Nanobody variants against the phosphotransferase PtsP

The nanobody covers a patch of bacterial phosphoenolpyruvate-protein phosphotransferase PtsP where helices, strands and loops meet, mixing hydrophobic side chains with charged ones. All structures and binding effects here are computed predictions, not experimental measurements.

Target sequence: MLKVLKRIVQEVTAARQLSEALGVLVQQINKAINAEAASVYLIDTKHAEYVLIATEGLNKQAQFRVRISLDSGLVGLVGRREEPINIEDAPAHPDFYHNPLLGEEHLKAFLGVPIIQHRKLYGVLIVQQAEQRHFDDTEESFLITLAAQLGGSLPTQRLQEN

Starting nanobody: QVQLQESGGGLVQPGGSLRLSCAASGFTFTELAESWVRQAPGEGREWVSDISSRGGRRYYADSVKGRFTIARDNVKNTLYLLMDSLKSDDTAVYYCARYEIDEPVNEIDEYWGQGTQVTVSS

Computed backbone of the complex, before any changes:
């Protein structure tokens, strides 16, 4: 797990553009853990919304077009609590918000973690699976660590280009 | 200011081909993706295709897979949609869109062109 984590961080950091970095991240997460979908939402502060920026496993048309209010859904719950949310049956959860554009109807297991840098929330990193289960401690720690590394990279990628 | 201008629409017979262009100019933040979206008369907008990160990843709606190709020319900063095997159902105004993010991560902005008409009739 640690060698895989290091490789993913290196590939994300090596990307020259944010869209490439996030695309590599979601693909590599699906390869590294037992998940059917991996997704990144970033915050549009002006509109107070999460915007789906990258997904592997959900509908591609949802990228850029799914926006979720900061107060809504399991994505909003992750952001409001600023802690991991690990749910075995997402559709049964009282905070679950369904957007058919995502194509997540069959997915049960949900693990979401906040992307935080310098005490500012930038987004949410999510993995999902059809199997009704909790993600284990190894899978959770892996995703927490990736989200922390991504948070450290987001503000600096533009600065590095300058 | 960012400007997007579509061109290349027109009248074509079923089975015909067209190439749409979208020229982009102006001030730019970090680009996330460019898209084609269409709207038929009396219908809502329908996503057609995305291209990300200077052409790295391409995605298509099921209704156009195998018939349409999205591409970009990074030197000319121009997005293309090559449409083959056109059907009457493809009749619509076609818009290009561009998605950008400012740094530090703060706003996710979308920009739209004014559209170009494609009409497929026998």
């Amino acid at each position: 797990m640690l060698k895989v984590l290091k490789r993913i961080v290196q590939e994300v950091t090596a990307a020259r553009q944010l869209s490439e970095a996030l695309g590599v991240l979601v693909q590599q997460i699906n390869k590294a853990i037992n998940a059917e979908a991996a997704s990144v939402y970033l915050i549009d502060t002006k509109h107070a919304e999460y915007v789906l920026i990258a997904t592997e496993g959900l509908n591609k048309q949802a990228q850029f077009r799914v926006r979720i209010s900061l107060d809504s859904g399991l994505v909003g719950l992750v952001g409001r609590r600023e802690e991991p949310i690990n749910i075995e049956d997402a559709p049964a959860h009282p905070d679950f918000y369904h957007n058919p554009l995502l194509g997540e109807e069959h997915l049960k297991a949900f693990l979401g973690v906040p992307i935080i840098q310098h005490r500012k929330l930038y987004g949410v990193l999510i993995v999902q699976q059809a199997e009704q289960r909790h993600f284990d401690d190894t899978e959770e720690s892996f995703l927490i660590t990736l989200a922390a590394q991504l948070g450290g990279s987001l503000p600096t990628q533009r600065l590095q280009e300058n | 200011q960012v400007q997007l201008q579509e061109s290349g629409g027109g009248l074509v017979q079923p089975g015909g081909s067209l190439r749409l262009s979208c020229a982009a100019s102006g001030f730019t933040f970090t680009e996330l993706a460019e898209s084609w979206v269409r709207q038929a008369p009396g219908e809502g907008r329908e996503w057609v295709s995305d291209i990300s990160s200077r052409g790295g990843r391409r995605y298509y709606a099921d209704s156009v897979k195998g018939r349409f190709t999205i591409a970009r020319d990074n030197v000319k900063n121009t997005l293309y949609l090559l449409m083959d095997s056109l059907k009457s159902d493809d009749t619509a105004v076609y818009y290009c869109a561009r998605y950008e993010i400012d740094e530090p991560v703060n706003e996710i902005d979308e920009y739209w062109g004014q559209g170009t008409q494609v009409t497929v009739s026998s």

Numbering is sequential along each chain, not by an antibody scheme. At the start, the binder's CDR1 and CDR2 lie against target Q17 to Q27 and K60 to R65. Binder L32, A33 and Y99 surround target F64, and binder D50 forms a salt bridge with target R65. CDR3 runs along target L42 to K46. Each step mutates the parent, the best design so far, and every mutation is in the binder.

Step 1. F29L, R54K and I108D — predicted call: far worse. In the parent, CDR3 I108 rests against target L42, D44 and V51, and R54 against target Q17, while F29 has no stable contact. The variant cannot be placed reliably. A carboxylate beside two hydrophobic residues and an acid is a plausible cause, though the three mutations are not separated.

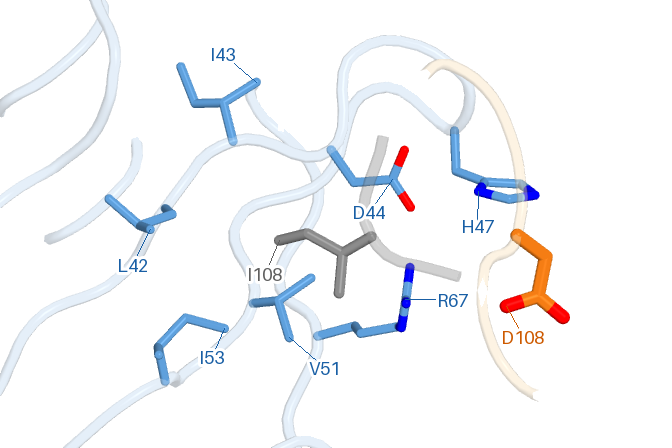
I108D laid onto the parent's pose near target L42, D44 and V51, with the old side chain gray, the new one orange and target residues blue. Dashes in these pictures mark polar contacts in a single prediction; only those that persist from model to model count as bonds in the text.

Step 2. As a result of E31G, E103I and N106L, predicted affinity decreases sharply. CDR3 N106 hydrogen-bonds to target T45 through both backbone and side chain, and leucine cannot supply the side-chain bond. E103 only grazes target P155 and Q157, and E31 has no lasting partner. With no dependable model of the new complex, the cause stays open.

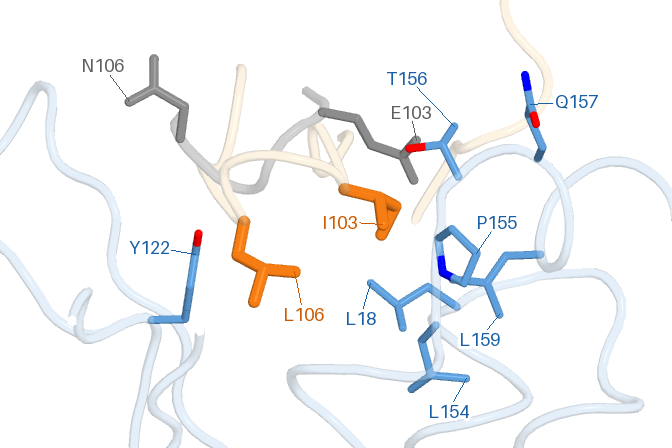
E103I and N106L, with target L18, Y122, L154, P155 and Q157.

Step 3. The F29I and L32Y variant is predicted to bind much less tightly than the parent. CDR1 L32 fits against target S19 and F64, whereas F29 makes no regular contact. Tyrosine may be too bulky for that space, but the variant's position is too uncertain to confirm it.

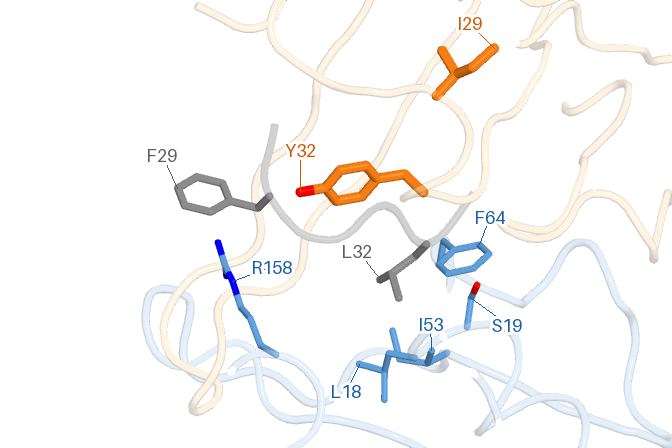
L32Y and F29I laid onto the parent's pose, with target L18, S19, I53 and F64.

Step 4. F29P, Y59W and I108V — predicted call: no real difference, so the parent stays. V108 keeps the backbone bond to target R67 and trades contact with target L42 for I53, suggesting that a smaller β-branched residue suits these strands too. W59 lies against target K60 as the tyrosine does. P29 brushes target R158, and binder L32 loses contact with target F64.

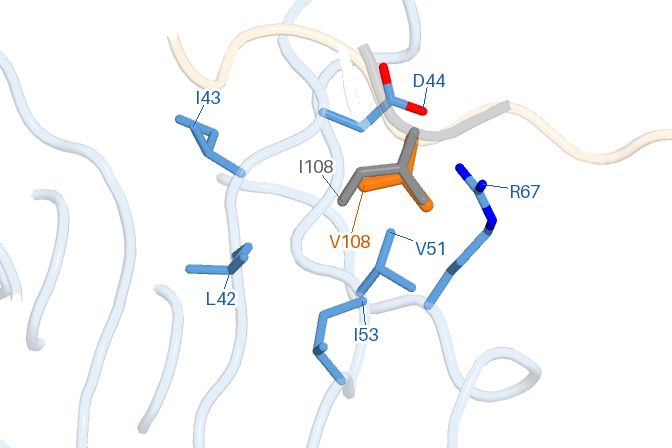
I108V among target L42, D44, V51, I53 and R67.

Step 5. As a result of S53G and E107V, predicted affinity roughly holds, and neither is kept. CDR2 S53 hydrogen-bonds to target Q17 and S19, while glycine bonds to S19 through its backbone. V107 meets target K46 as the glutamate does. New backbone bonds to target Q17 and D44 may offset lost packing from binder L32 and V105.

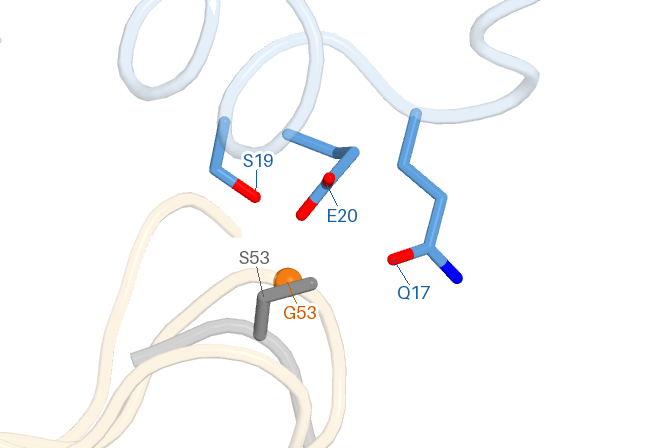
S53G beside target Q17, S19 and E20.

Step 6. The L32I and Y99I variant is expected to bind about as tightly as the parent, which stays. I32 exchanges target F64 for L18 and adds a backbone bond to target S19. I99 still touches F64 but lacks tyrosine's hydrogen bond to target R65. Elsewhere, backbone bonds form while binder D109 nears the like-charged target D44, so gains and losses may cancel.

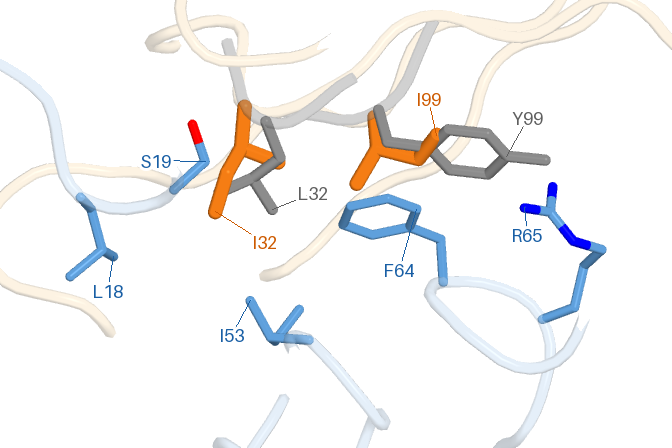
L32I and Y99I with target L18, S19, F64 and R65.

Step 7. V105L, N106D and I108L — predicted call: far worse. These CDR3 positions all contact the target in the parent: V105 at L42, Y122 and L154, N106 at T45, and I108 at L42, D44 and V51. No trustworthy pose emerges. The leucines may have the wrong shape, or the aspartate may be repelled by target D44.

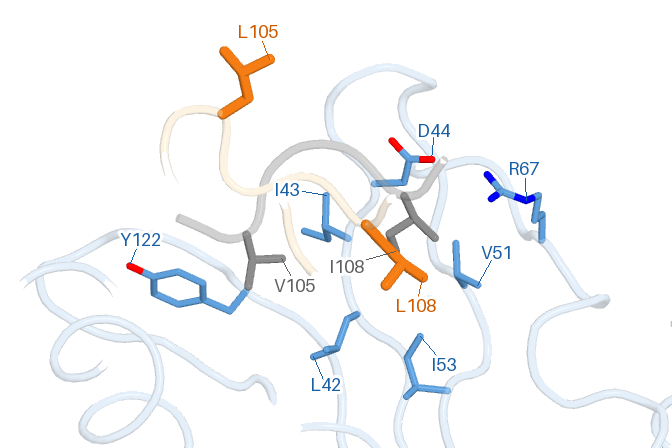
I108L and V105L with target L42, D44, V51 and Y122.

Step 8. As a result of S53G, R54N and N106H, predicted affinity increases, and this variant becomes the parent. H106 gives up the side-chain bond to target T45, keeps the backbone pairing, and lays its ring against target I43 and Y122. Binder V105 meanwhile leaves target Y122 and L154. G53 and N54 make backbone bonds to target S19 and Q17, and binder L32, V105 and I108 gain backbone bonds too. Since S53G brings no net gain in step 5, the other two mutations are likelier contributors, though neither is isolated.

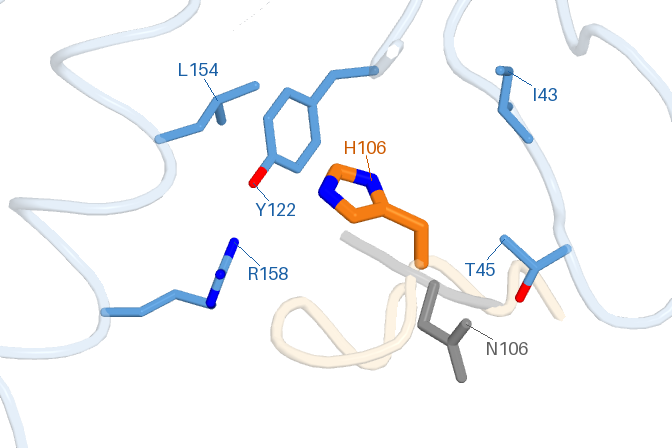
N106H with target I43, T45 and Y122.

Step 9. The S52Y and E107D variant is predicted to bind less tightly than the parent. CDR2 S52 hardly reaches target S19, whereas tyrosine contacts target F64 and hydrogen-bonds to Q63. D107 bonds to the backbone of target K46 but brings its charge close to target D44. That repulsion may outweigh the added contacts, or the larger residue at 52 may carry its own cost.

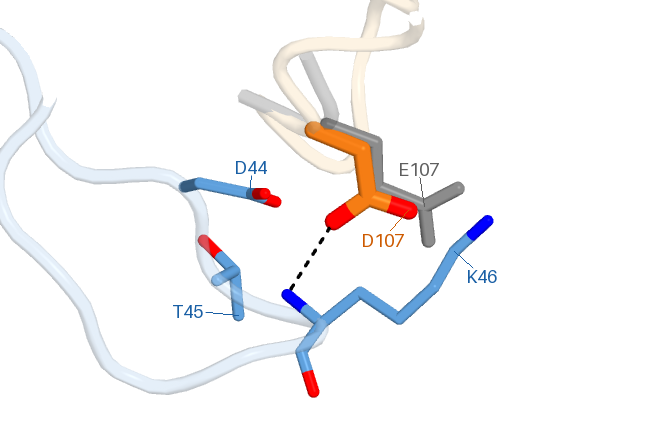
E107D beside target D44, T45 and K46.

Step 10. R57F and P104E — predicted call: better, and both are carried forward. In the parent, CDR2 R57 touches only target G23. Phenylalanine spreads across target E20, G23, V24 and Q27, one face of a helix. E104 just reaches target R158, where proline has no stable contact, and binder I101 loses target L18. A flat hydrophobic ring over the space left by a helical glycine is the likelier explanation, although P104E may contribute.

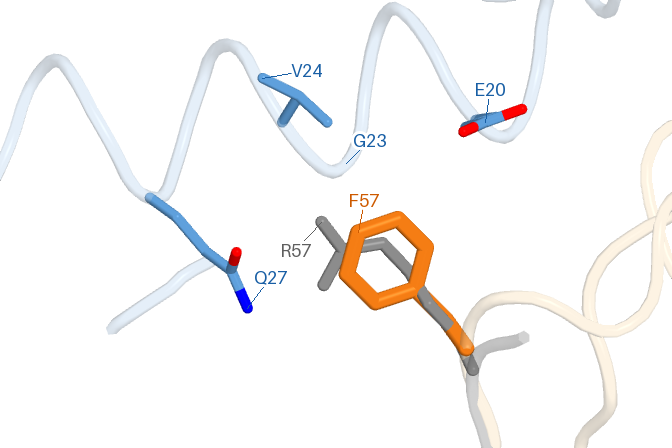
R57F against target E20, G23, V24 and Q27.

Step 11. As a result of N54G, D102N and H106L, predicted affinity increases, giving a new parent. L106 preserves the backbone pairing with target T45 and the contacts with I43 and Y122, and also reaches target K120, to which binder E104 gains a backbone bond. G54 surrenders asparagine's bonds to target Q17 and E20, and position 102 stays out of steady contact. Leucine plausibly suits the nonpolar parts of these strand residues. Its presence here suggests that the loss in step 2 depends on the accompanying mutations or the earlier background.

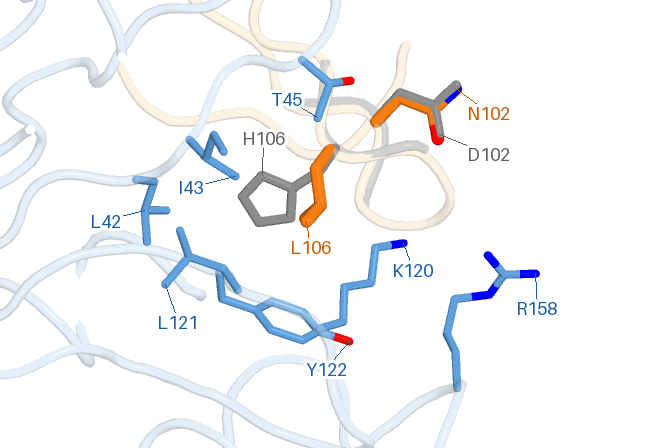
H106L and D102N with target I43, T45, K120 and Y122.

Step 12. The D50Q, Y99W and E103I variant is predicted to bind far less tightly than the parent. Neutral glutamine cannot replace the salt bridge from CDR2 D50 to target R65, and tryptophan at 99 may crowd target F64. E103 only skims target L18 and L154, although E103I also features in the loss at step 2. The variant has no reliable pose to distinguish these causes.

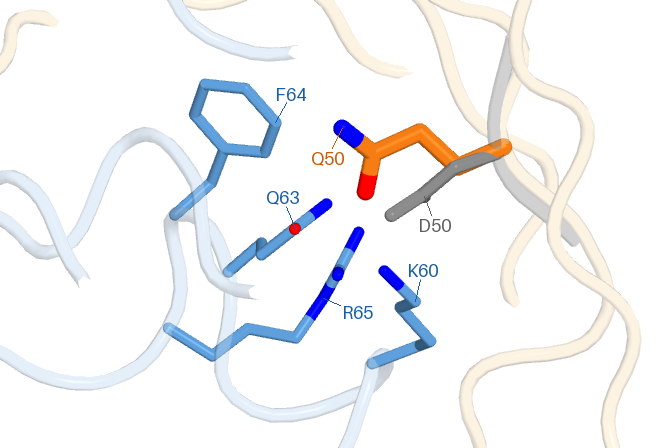
D50Q laid onto the parent's pose, with target K60, Q63, F64 and R65.

Step 13. G54R, F57Y and Y99F — predicted call: far worse. Y57 retains only glancing contact with target V24 and Q27, perhaps because its hydroxyl stops the ring lying along the helix. F99 still meets target F64, but binder S35 loses its hydrogen bond to target R65. New contacts, including R54 with target Q17 and a salt bridge from binder E110 to target R67, apparently do not compensate.

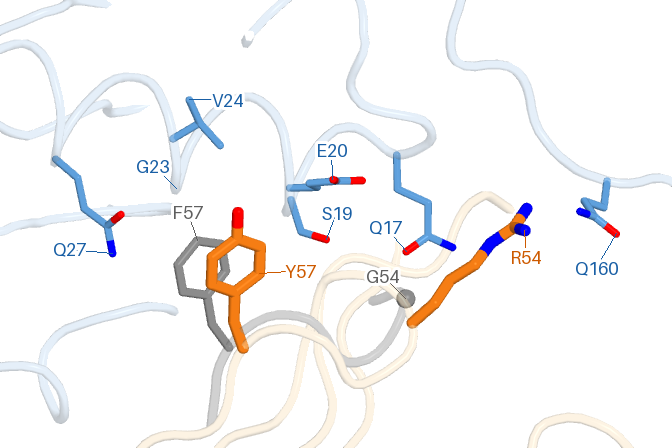
F57Y and G54R with target Q17, E20, G23, V24 and Q27.

Step 14. As a result of E104Y, E107Q and I108R, predicted affinity decreases steeply. The parent's E104 and E107 lie against target R158 and K46, so two acids beside basic residues are removed. Arginine at 108 would put a long cation into a largely hydrophobic site near target R67. Either change could hurt, and the variant's placement is unresolved.

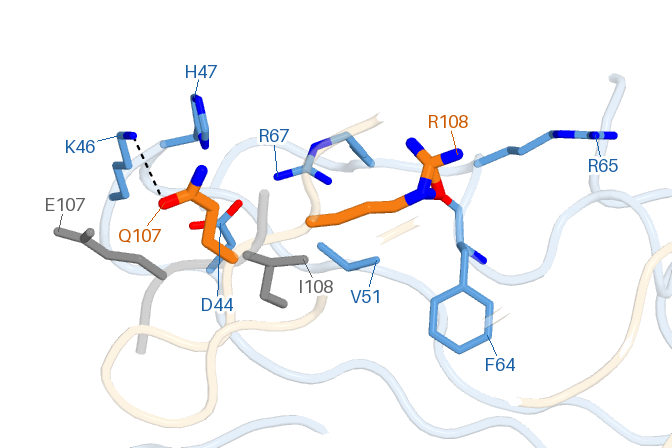
I108R and E107Q with target D44, K46, V51 and R67.

Step 15. The E34M, Y99I and L106N variant is expected to bind much less tightly than the parent. N106 keeps the pairing with target T45 but loses K120. I99 remains on target F64, and M34, like E34, has no stable contact. Binder D50 and S52 gain contacts, but L32 loses target I53, F64 and its bond to S19. Because Y99I is tolerated alongside L32I in step 6, the losses at 106 and 32 may matter more.

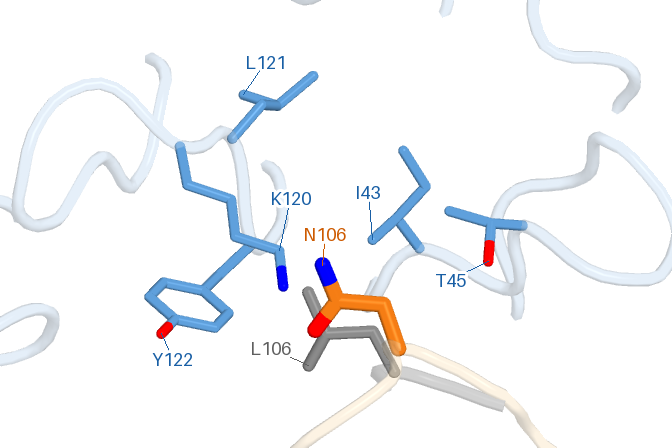
L106N with target I43, T45, K120 and Y122.

Step 16. G53R, G54L and E107N — predicted call: far worse. The binder shifts on the target. Position 53 loses its backbone bond to target S19, and both new CDR2 side chains merely graze target E20. N107 leaves target K46, which also loses its salt bridge with binder D109. Two bulky neighbours may be more than this turn can accommodate.

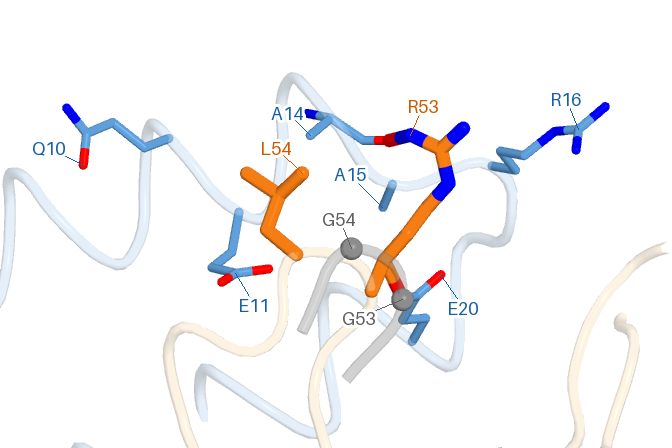
G53R and G54L, with the parent laid onto the new pose, near target A14, A15, R16 and E20.

Step 17. As a result of E31L, E103Y and I108H, predicted affinity decreases greatly. E31 and E103 are peripheral, whereas I108 sits on target L42, D44 and V51, with backbone bonds to D44 and R67. A polar ring probably fits there poorly, though no credible pose shows it.

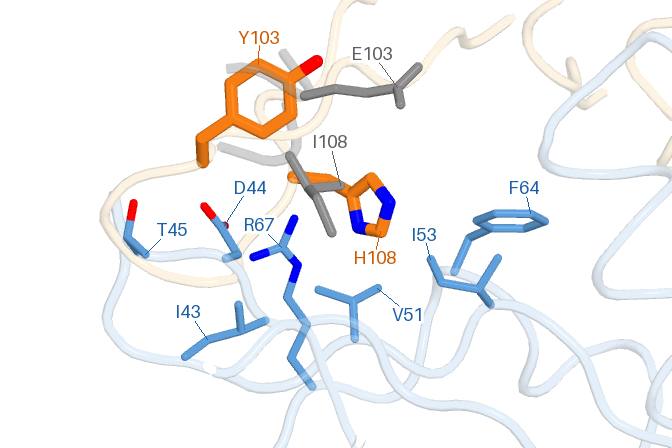
I108H and E103Y laid onto the parent's pose, with target D44, V51, I53 and R67.

The best design overall is the step 11 variant, predicted to bind far better than the start. It carries S53G, R54G, R57F, D102N, P104E and N106L.

Final nanobody: QVQLQESGGGLVQPGGSLRLSCAASGFTFTELAESWVRQAPGEGREWVSDISGGGGFRYYADSVKGRFTIARDNVKNTLYLLMDSLKSDDTAVYYCARYEINEEVLEIDEYWGQGTQVTVSS

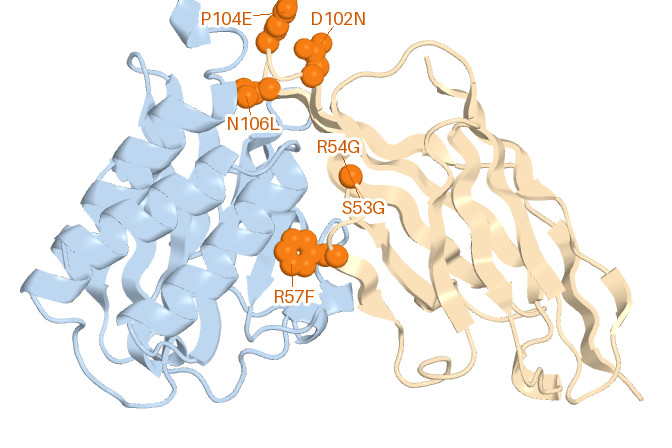
The whole final complex, with the target pale blue, the binder pale orange and side chains that differ from the start as orange spheres.

The predictions favor a CDR3 that pairs its backbone with target T45 and sets hydrophobic side chains on the neighbouring strands: leucine at 106 against target I43, K120 and Y122, and isoleucine or valine at 108 against V51. In CDR2 they favor phenylalanine at 57 over target G23, with small residues at 53 and 54. Binder L32, A33 and Y99 cover target F64, while binder D50 and S35 hold target R65.

Every step combines mutations, so individual preferences remain inferences. On that basis, the predictions favor avoiding charged or polar residues at 108, and possibly leucine there too. They also weigh against tyrosine at 32 or 57, bulk at both 53 and 54, loss of the acid at 50, and a shortened acid at 107 beside target D44.